# Mutations in a minibinder against a Bacillales PaaI family thioesterase

The target was a PaaI family thioesterase from Bacillales.

Target sequence: MKTDTDYLDWLKDHFESSPYWKTLGISFHSLEKGDVCVKLVVTEKVKNINNTLHGGAIVSLLDVAISSTLRSLQPELVTTVSLTTNFINPAKLGKTVYATANVVSSKSRIQYVESEVLDEDGLIIANAVGVFSLIKKKD

Starting minibinder sequence: DEEELRAYGRELGERARAFVRRAPRMNLAELRIAMKILRRYAERYREATAGHPRLRRFAERILRRLERAYRRLDREVRARRARR

Computed backbone of the complex, before any changes:
Amino acid sequence: MKTDTDYLDWLKDHFESSPYWKTLGISFHSLEKGDVCVKLVVTEKVKNINNTLHGGAIVSLLDVAISSTLRSLQPELVTTVSLTTNFINPAKLGKTVYATANVVSSKSRIQYVESEVLDEDGLIIANAVGVFSLIKKKD
Amino acid sequence: DEEELRAYGRELGERARAFVRRAPRMNLAELRIAMKILRRYAERYREATAGHPRLRRFAERILRRLERAYRRLDREVRARRARR
């Protein structure tokens, strides 16, 4: 019988073992029901030509912070409907960045969410607002 | 129910204690994130226990522990900013 702790342990492994998370180097800094933080080191694999974290990797980190937060709250699959991002400050090669998210409002399957990325010094790298949908699995 | 809310409060207290133990080794982002989490713990617990008068004293103890942890982390942030 699955408890909340058992589900979150499974969720951690499920996401951290995915090819995309491995490719970008994303891992959980912390994972609790509704309180998720993911992190990523700015490596050669995720930098842009100016030696800062690629905008696509930033968007990916914002998105996975939201999706993992939603999945920590309930087991339904999640799909991105929209994600509007502001790129605020660069994150330099070799630095670690952290992303968190929270649900602003929940209307049935529609989740209104926000997310942000900080560097090690607490400087905001990016933020986003989004709309995500919970999806029921078909048998 | 009341037993579940007590267990939840104890768990939040343990998580807060862990944040305080790790604070000297956390960077500023980690500290700020932990502080946000502690604030959400307090909001959720206050809301969850509001309709349970028999839990009032217990909930107040948990909320004070959360607040104390928050202030401890805030002191660490302020100390590091003063050095910069």
């Amino acid at each position: 019988m699955k408890t909340d702790t058992d589900y979150l342990d499974w969720l951690k492994d499920h996401f951290e073992s995915s090819p995309y998370w491995k490719t970008l180097g994303i891992s959980f800094h912390s994972l609790e029901k509704g309180d998720v933080c993911v992190k990523l080191v700015v490596t050669e694999k995720v930098k842009n030509i100016n030696n800062t974290l690629h905008g696509g990797a930033i968007v990916s980190l914002l998105d996975v912070a939201i999706s993992s937060t939603l999945r920590s709250l309930q087991p339904e699959l999640v799909t991105t409907v929209s994600l509007t991002t502001n790129f605020i400050n660069p994150a330099k090669l070799g630095k670690t960045v952290y992303a968190t998210a929270n649900v602003v409002s929940s209307k049935s399957r529609i989740q209104y969410v926000e997310s942000e990325v900080l560097d090690e010094d607490g400087l905001i790298i990016a933020n986003a607002v989004g709309v995500f949908s919970l999806i029921k699995k078909k048998d | 129910d009341e037993e579940e809310l007590r267990a939840y409060g104890r768990e939040l207290g343990e998580r807060a204690r862990a944040f305080v133990r790790r604070a000297p080794r956390m960077n500023l982002a980690e500290l700020r994130i932990a502080m946000k989490i502690l604030r959400r713990y307090a909001e959720r617990y206050r809301e969850a226990t509001a309709g349970h008068p028999r839990l009032r004293r217990f909930a107040e103890r948990i909320l004070r522990r959360l607040e104390r942890a928050y202030r401890r982390l805030d002191r660490e942030v302020r100390a590091r900013r003063a050095r910069r």

All structures and outcomes below were computed, and none was tested in the laboratory.

## 1. Positions 41 and 62

Mutating the binder from Y to Q at position 41 and I to V at position 62 was predicted to be beneficial. Y41, in helix 2, had hydrogen-bonded to target E32, whereas Q41 only grazed target D35. Position 62, in helix 3, made no lasting target contact in either form. These contacts did not explain the gain, and neither mutation could be credited alone. This mutant became the running best.

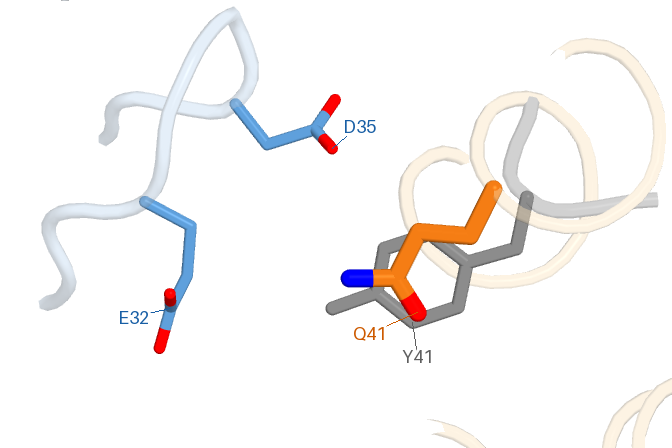
Y to Q at binder position 41 with target E32 and D35, showing the old side chain in gray, the new one in orange and target residues in blue. Dashes in these pictures mark polar contacts in a single prediction; the text counts only contacts that most of the models share.

## 2. Positions 36 and 37

K to I at position 36 with I to Y at position 37 was predicted to be deleterious, and the pair was dropped. In helix 2, K36 had formed a hydrogen bond to target T100 and a salt bridge to target E116, neither of which a hydrocarbon side chain can make. Y37 kept the packing on target D35 and added packing and a hydrogen bond with target E32. Binder R32 picked up E116, while binder R15 stopped packing on E32. The new contacts apparently did not offset the losses.

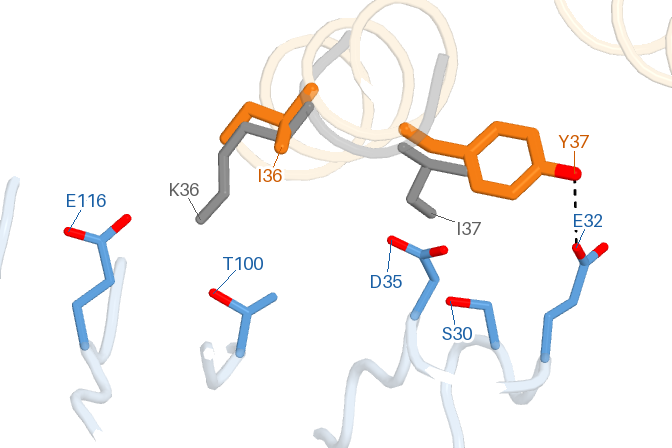
K to I at binder position 36 and I to Y at position 37, with target S30, E32, D35, T100 and E116.

## 3. Position 39

R to Q at position 39 was predicted to be neutral. Neither side chain engaged the target from this part of helix 2, which may be why the charge was dispensable. The running best kept R39.

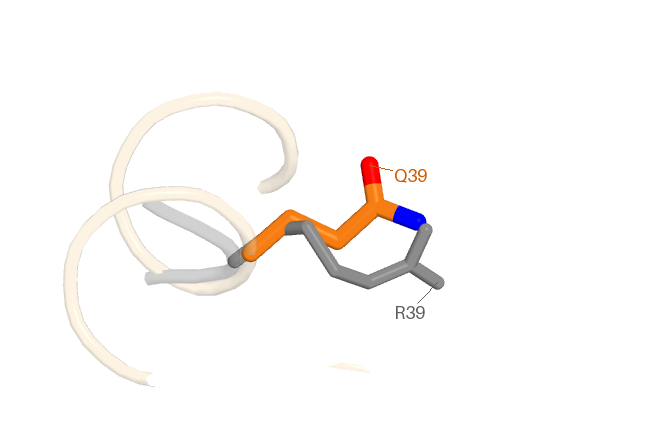
R to Q at binder position 39, with no target residue close enough to draw.

## 4. Positions 32 and 63

The combination of R to L at position 32 and L to G at position 63 was predicted to be beneficial. Binder R32, in helix 2, had hydrogen-bonded to the backbone of target G122, which L32 merely brushed. Position 63, in helix 3, had no stable target contact before or after. Binder A29 gained packing on target L118, so closer nonpolar contact may have helped, although the mutations were not tested separately. Both were carried forward.

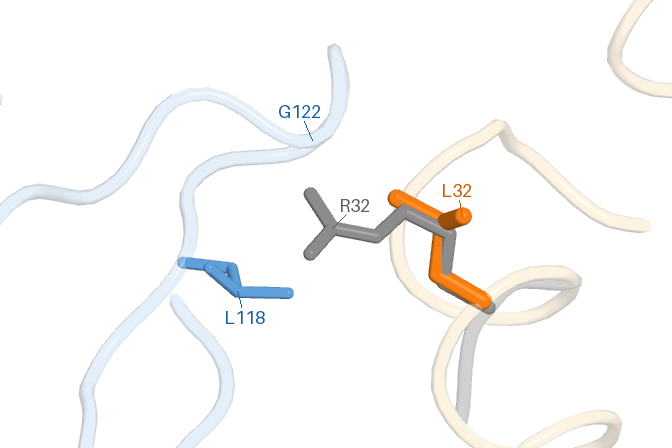
R to L at binder position 32, with target L118 and G122.

## 5. Positions 15 and 28

A mutant carrying R to T at position 15 and L to W at position 28 was predicted to be strongly deleterious and was discarded. R15, in helix 1, had packed on target E32 and formed a salt bridge with it, but the short, uncharged T15 hardly reached it. W28, in helix 2, preserved the backbone hydrogen bond to target E120 and the packing on target D121. Binder E30 lost a hydrogen bond to target H29. The missing salt bridge was a plausible cause, though the bulk of W28 could also have contributed.

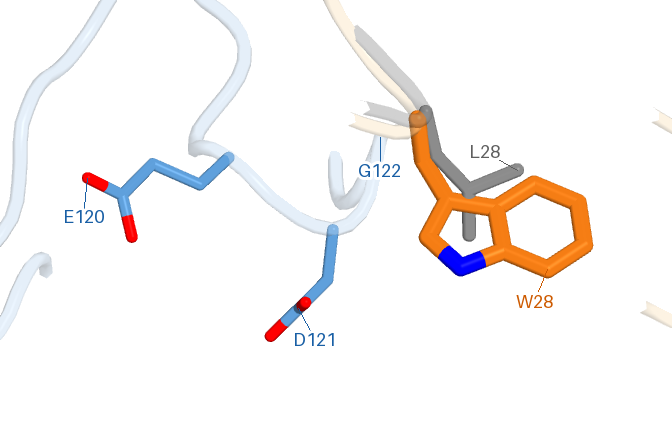
L to W at binder position 28, with target E120, D121 and G122.

## 6. Position 52

The prediction for H to Y at position 52 was neutral, and the running best was unchanged. This loop position made no persistent target contact with either ring.

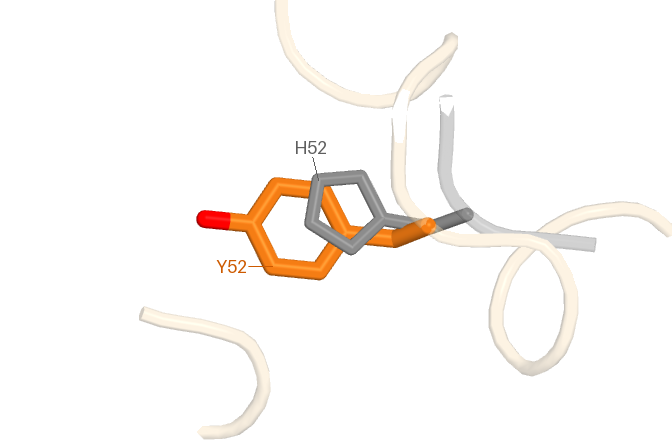
H to Y at binder position 52, with no target residue within drawing range.

## 7. Position 27

N to D at position 27 was predicted to be deleterious. Like N27, the new loop residue hydrogen-bonded to target Y98 and packed on target E120, and it also packed on Y98. However, it placed a negative charge beside that of E120. Repulsion probably outweighed the extra packing, and N27 was retained.

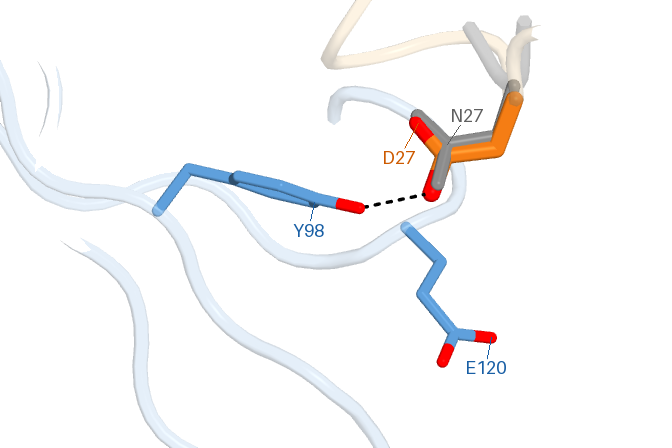
N to D at binder position 27, with target Y98 and E120.

## 8. Positions 30 and 84

Together, E to F at position 30 and R to K at position 84 were predicted to be strongly deleterious and were not kept. E30, in helix 2, had hydrogen-bonded to target H29 and packed on H29 and Y98. The terminal R84 had packed on target D121 and formed a salt bridge with it. The mutant could not be placed reliably on the target, so its contacts were unknown. Phenylalanine cannot reproduce the E30 hydrogen bond, but either mutation might have been responsible.

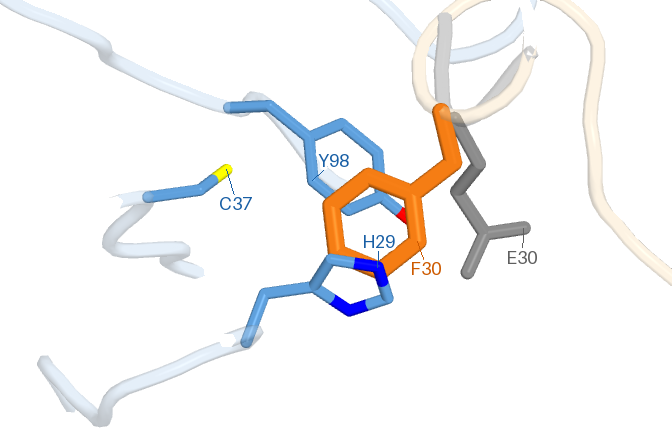
E to F at binder position 30, laid onto the earlier design's pose, with target H29, C37 and Y98.

## 9. Position 33

On its own, I to M at position 33 was predicted to be strongly deleterious. I33, in helix 2, had packed on the strand residues C37, Y98 and T100 of the target. M33 kept Y98 and T100 but exchanged C37 for A99 and L118. Binder L32 also gained packing on L118, while binder K36 lost its hydrogen bond to T100. The compact, branched isoleucine seemed to fit this patch better than a longer, flexible chain, and it stayed.

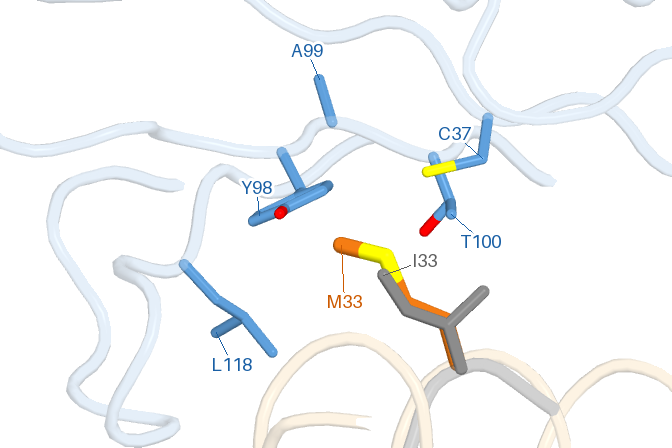
I to M at binder position 33, with target C37, Y98, A99, T100 and L118.

## 10. Positions 28 and 36

L to Y at position 28, paired with K to Y at position 36, was predicted to be strongly deleterious. No dependable binding arrangement emerged, leaving it unclear what became of the L28 contacts with target E120 and D121 or the K36 contacts with target T100 and E116. Each position had now featured in another deleterious mutant, but neither had been changed alone. The running best stood.

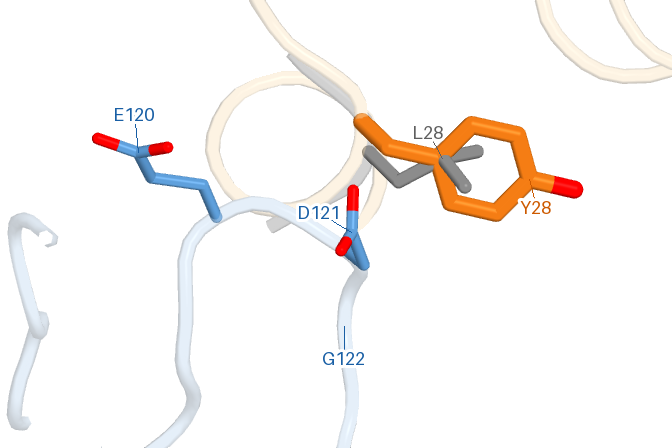
L to Y at binder position 28, with target E120, D121 and G122.

## 11. Position 15

R to L at position 15 was predicted to be deleterious and was set aside. L15 still packed on target E32 but could not form the salt bridge. Binder R40 gained packing on target D35, and binder Q41 a hydrogen bond to the target K33 backbone. Meanwhile, binder A29 lost target L118, and binder E30 and R44 lost hydrogen bonds to target H29 and the G34 backbone, respectively. Taken with the T15 mutant, this suggested that the positive charge mattered beyond packing alone.

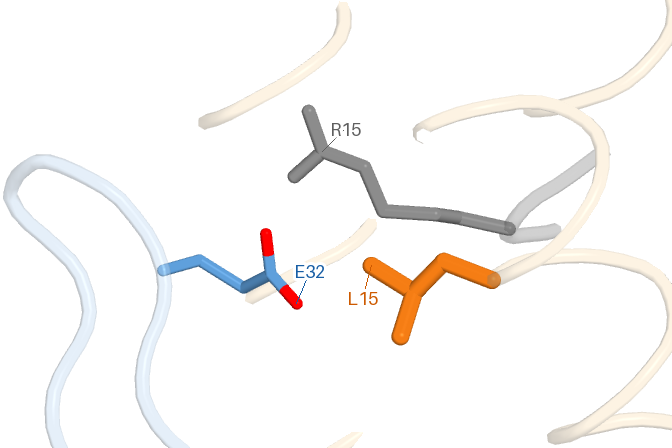
R to L at binder position 15, with target E32.

## 12. Position 19

F to R at position 19 was predicted to be beneficial and entered the running best. F19, in helix 1, had no sustained target contact, whereas R19, a helical turn from R15, joined it in a salt bridge to target E32. Binder Q41 also gained a hydrogen bond to E32 and binder R40 packed on target N102, although binder R44 lost its bond to the target G34 backbone. Added positive charge beside this acidic strand was the likely advantage.

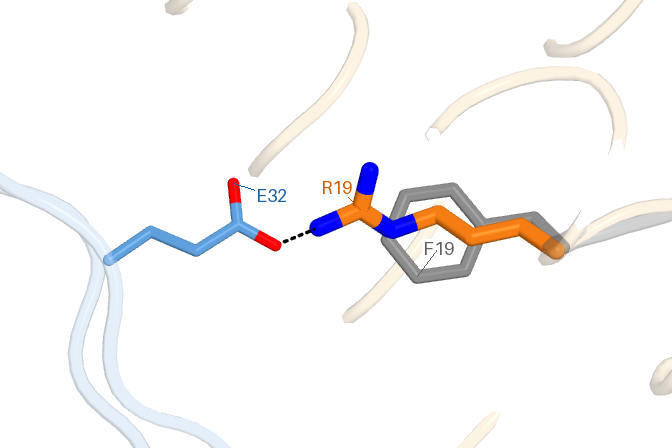
F to R at binder position 19, with target E32.

## 13. Position 18

A to D at position 18 was predicted to be neutral and was not adopted. Although it adjoined R19 in helix 1, neither residue at this position held a target contact, so the added acid was presumably too far away to be repelled appreciably.

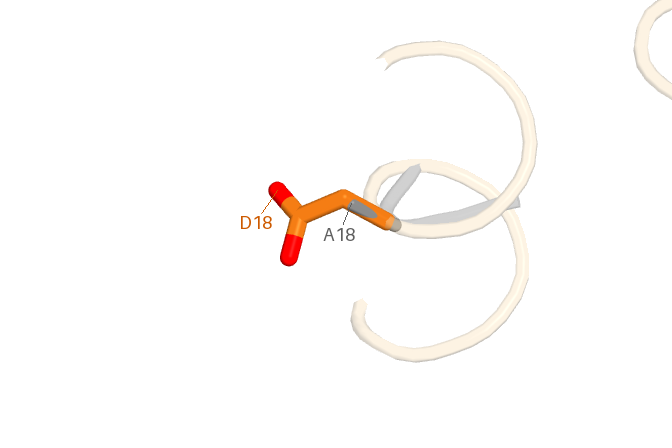
A to D at binder position 18, with no target residue near enough to show.

## 14. Position 33

Changing I to W at position 33 was predicted to be deleterious. W33 kept target C37 and T100, added packing on D35 and V36 and hydrogen-bonded to S30, but gave up Y98. Binder R40 gained a hydrogen bond to the target A101 backbone. Elsewhere, binder R15 and A29 stopped packing on target E32 and L118, respectively, and binder E30 lost its bond to target H29. As with methionine, a larger side chain appeared to win contacts at its neighbours' expense. I33 remained.

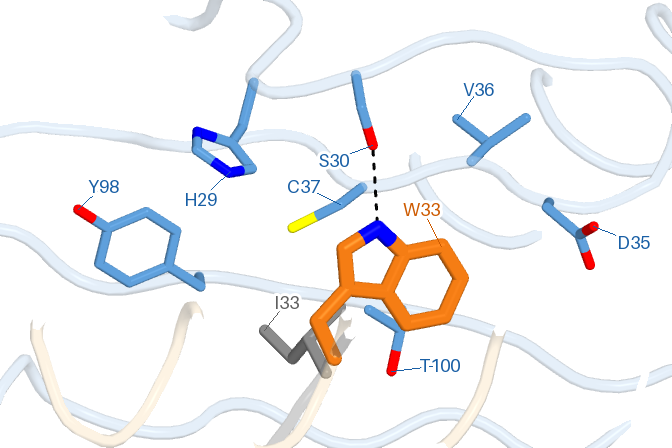
I to W at binder position 33, with target H29, S30, D35, V36, C37, Y98 and T100.

## 15. Position 4

For E to A at position 4, the predicted effect was neutral. E4, in helix 1, had only skimmed target M1, so little was lost when A4 made no regular contact. The running best kept E4.

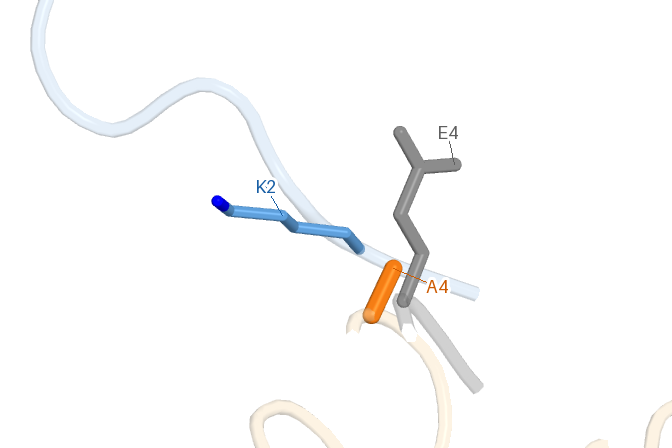
E to A at binder position 4, with target K2.

## 16. Positions 29 and 84

A to V at position 29 with R to K at position 84 was predicted to be strongly deleterious and was rejected. V29, in helix 2, kept the packing on target Y98, L118 and E120 and the backbone hydrogen bond to E120, and added D119. Binder R44 gained contacts with target G34. However, binder N27 lost its packing on E120, L28 its backbone bond to E120, and E30 its bond to target H29, while K84 lost the salt bridge to target D121. Valine may have crowded the start of the helix, but its effect could not be separated from that of K84.

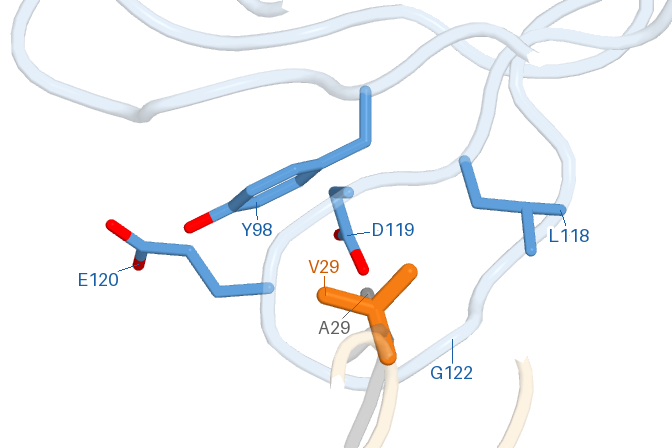
A to V at binder position 29, with target Y98, L118, D119, E120 and G122.

## The final design

The best design overall was mutant 12, which combined Y to Q at position 41, I to V at 62, R to L at 32, L to G at 63 and F to R at 19. It was predicted to be far better than the starting design, and its interface was modelled with confidence.

Final sequence: DEEELRAYGRELGERARARVRRAPRMNLAELLIAMKILRRQAERYREATAGHPRLRRFAERVGRRLERAYRRLDREVRARRARR

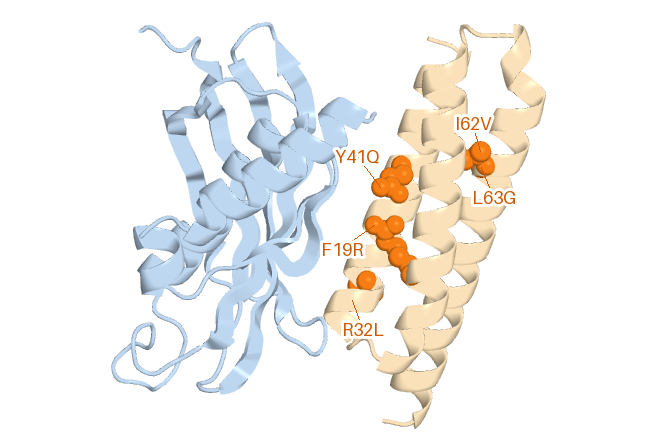
The final complex, with the target in pale blue, the binder in pale orange and side chains that differ from the start as orange spheres.

## What the predictions favor

The predictions favored a compact nonpolar centre flanked by positive charges facing the target's acids. At the centre, binder I33 packed on target C37, Y98 and T100, with A29 on Y98, L118 and E120 and I37 on D35. Binder N27 offered target Y98 an uncharged hydrogen-bonding partner, the backbones of L28 and A29 bonded to target E120, and E30 bonded to target H29.

Around this centre, binder R15 and R19 paired with target E32, K36 with E116, R44 with D35 and R84 with D121, while the polar Q41 bonded to E32 and D35. Of these charges, only those at positions 15 and 19 were tested by single mutations, and both positions favored arginine.

The predictions argued against enlarging binder position 33, placing an acid at 27 or removing the charge at 15. Less certainly, because the evidence came from double mutants, they also disfavored aromatic residues at 28, 30 and 37, valine at 29, lysine at 84 and loss of K36.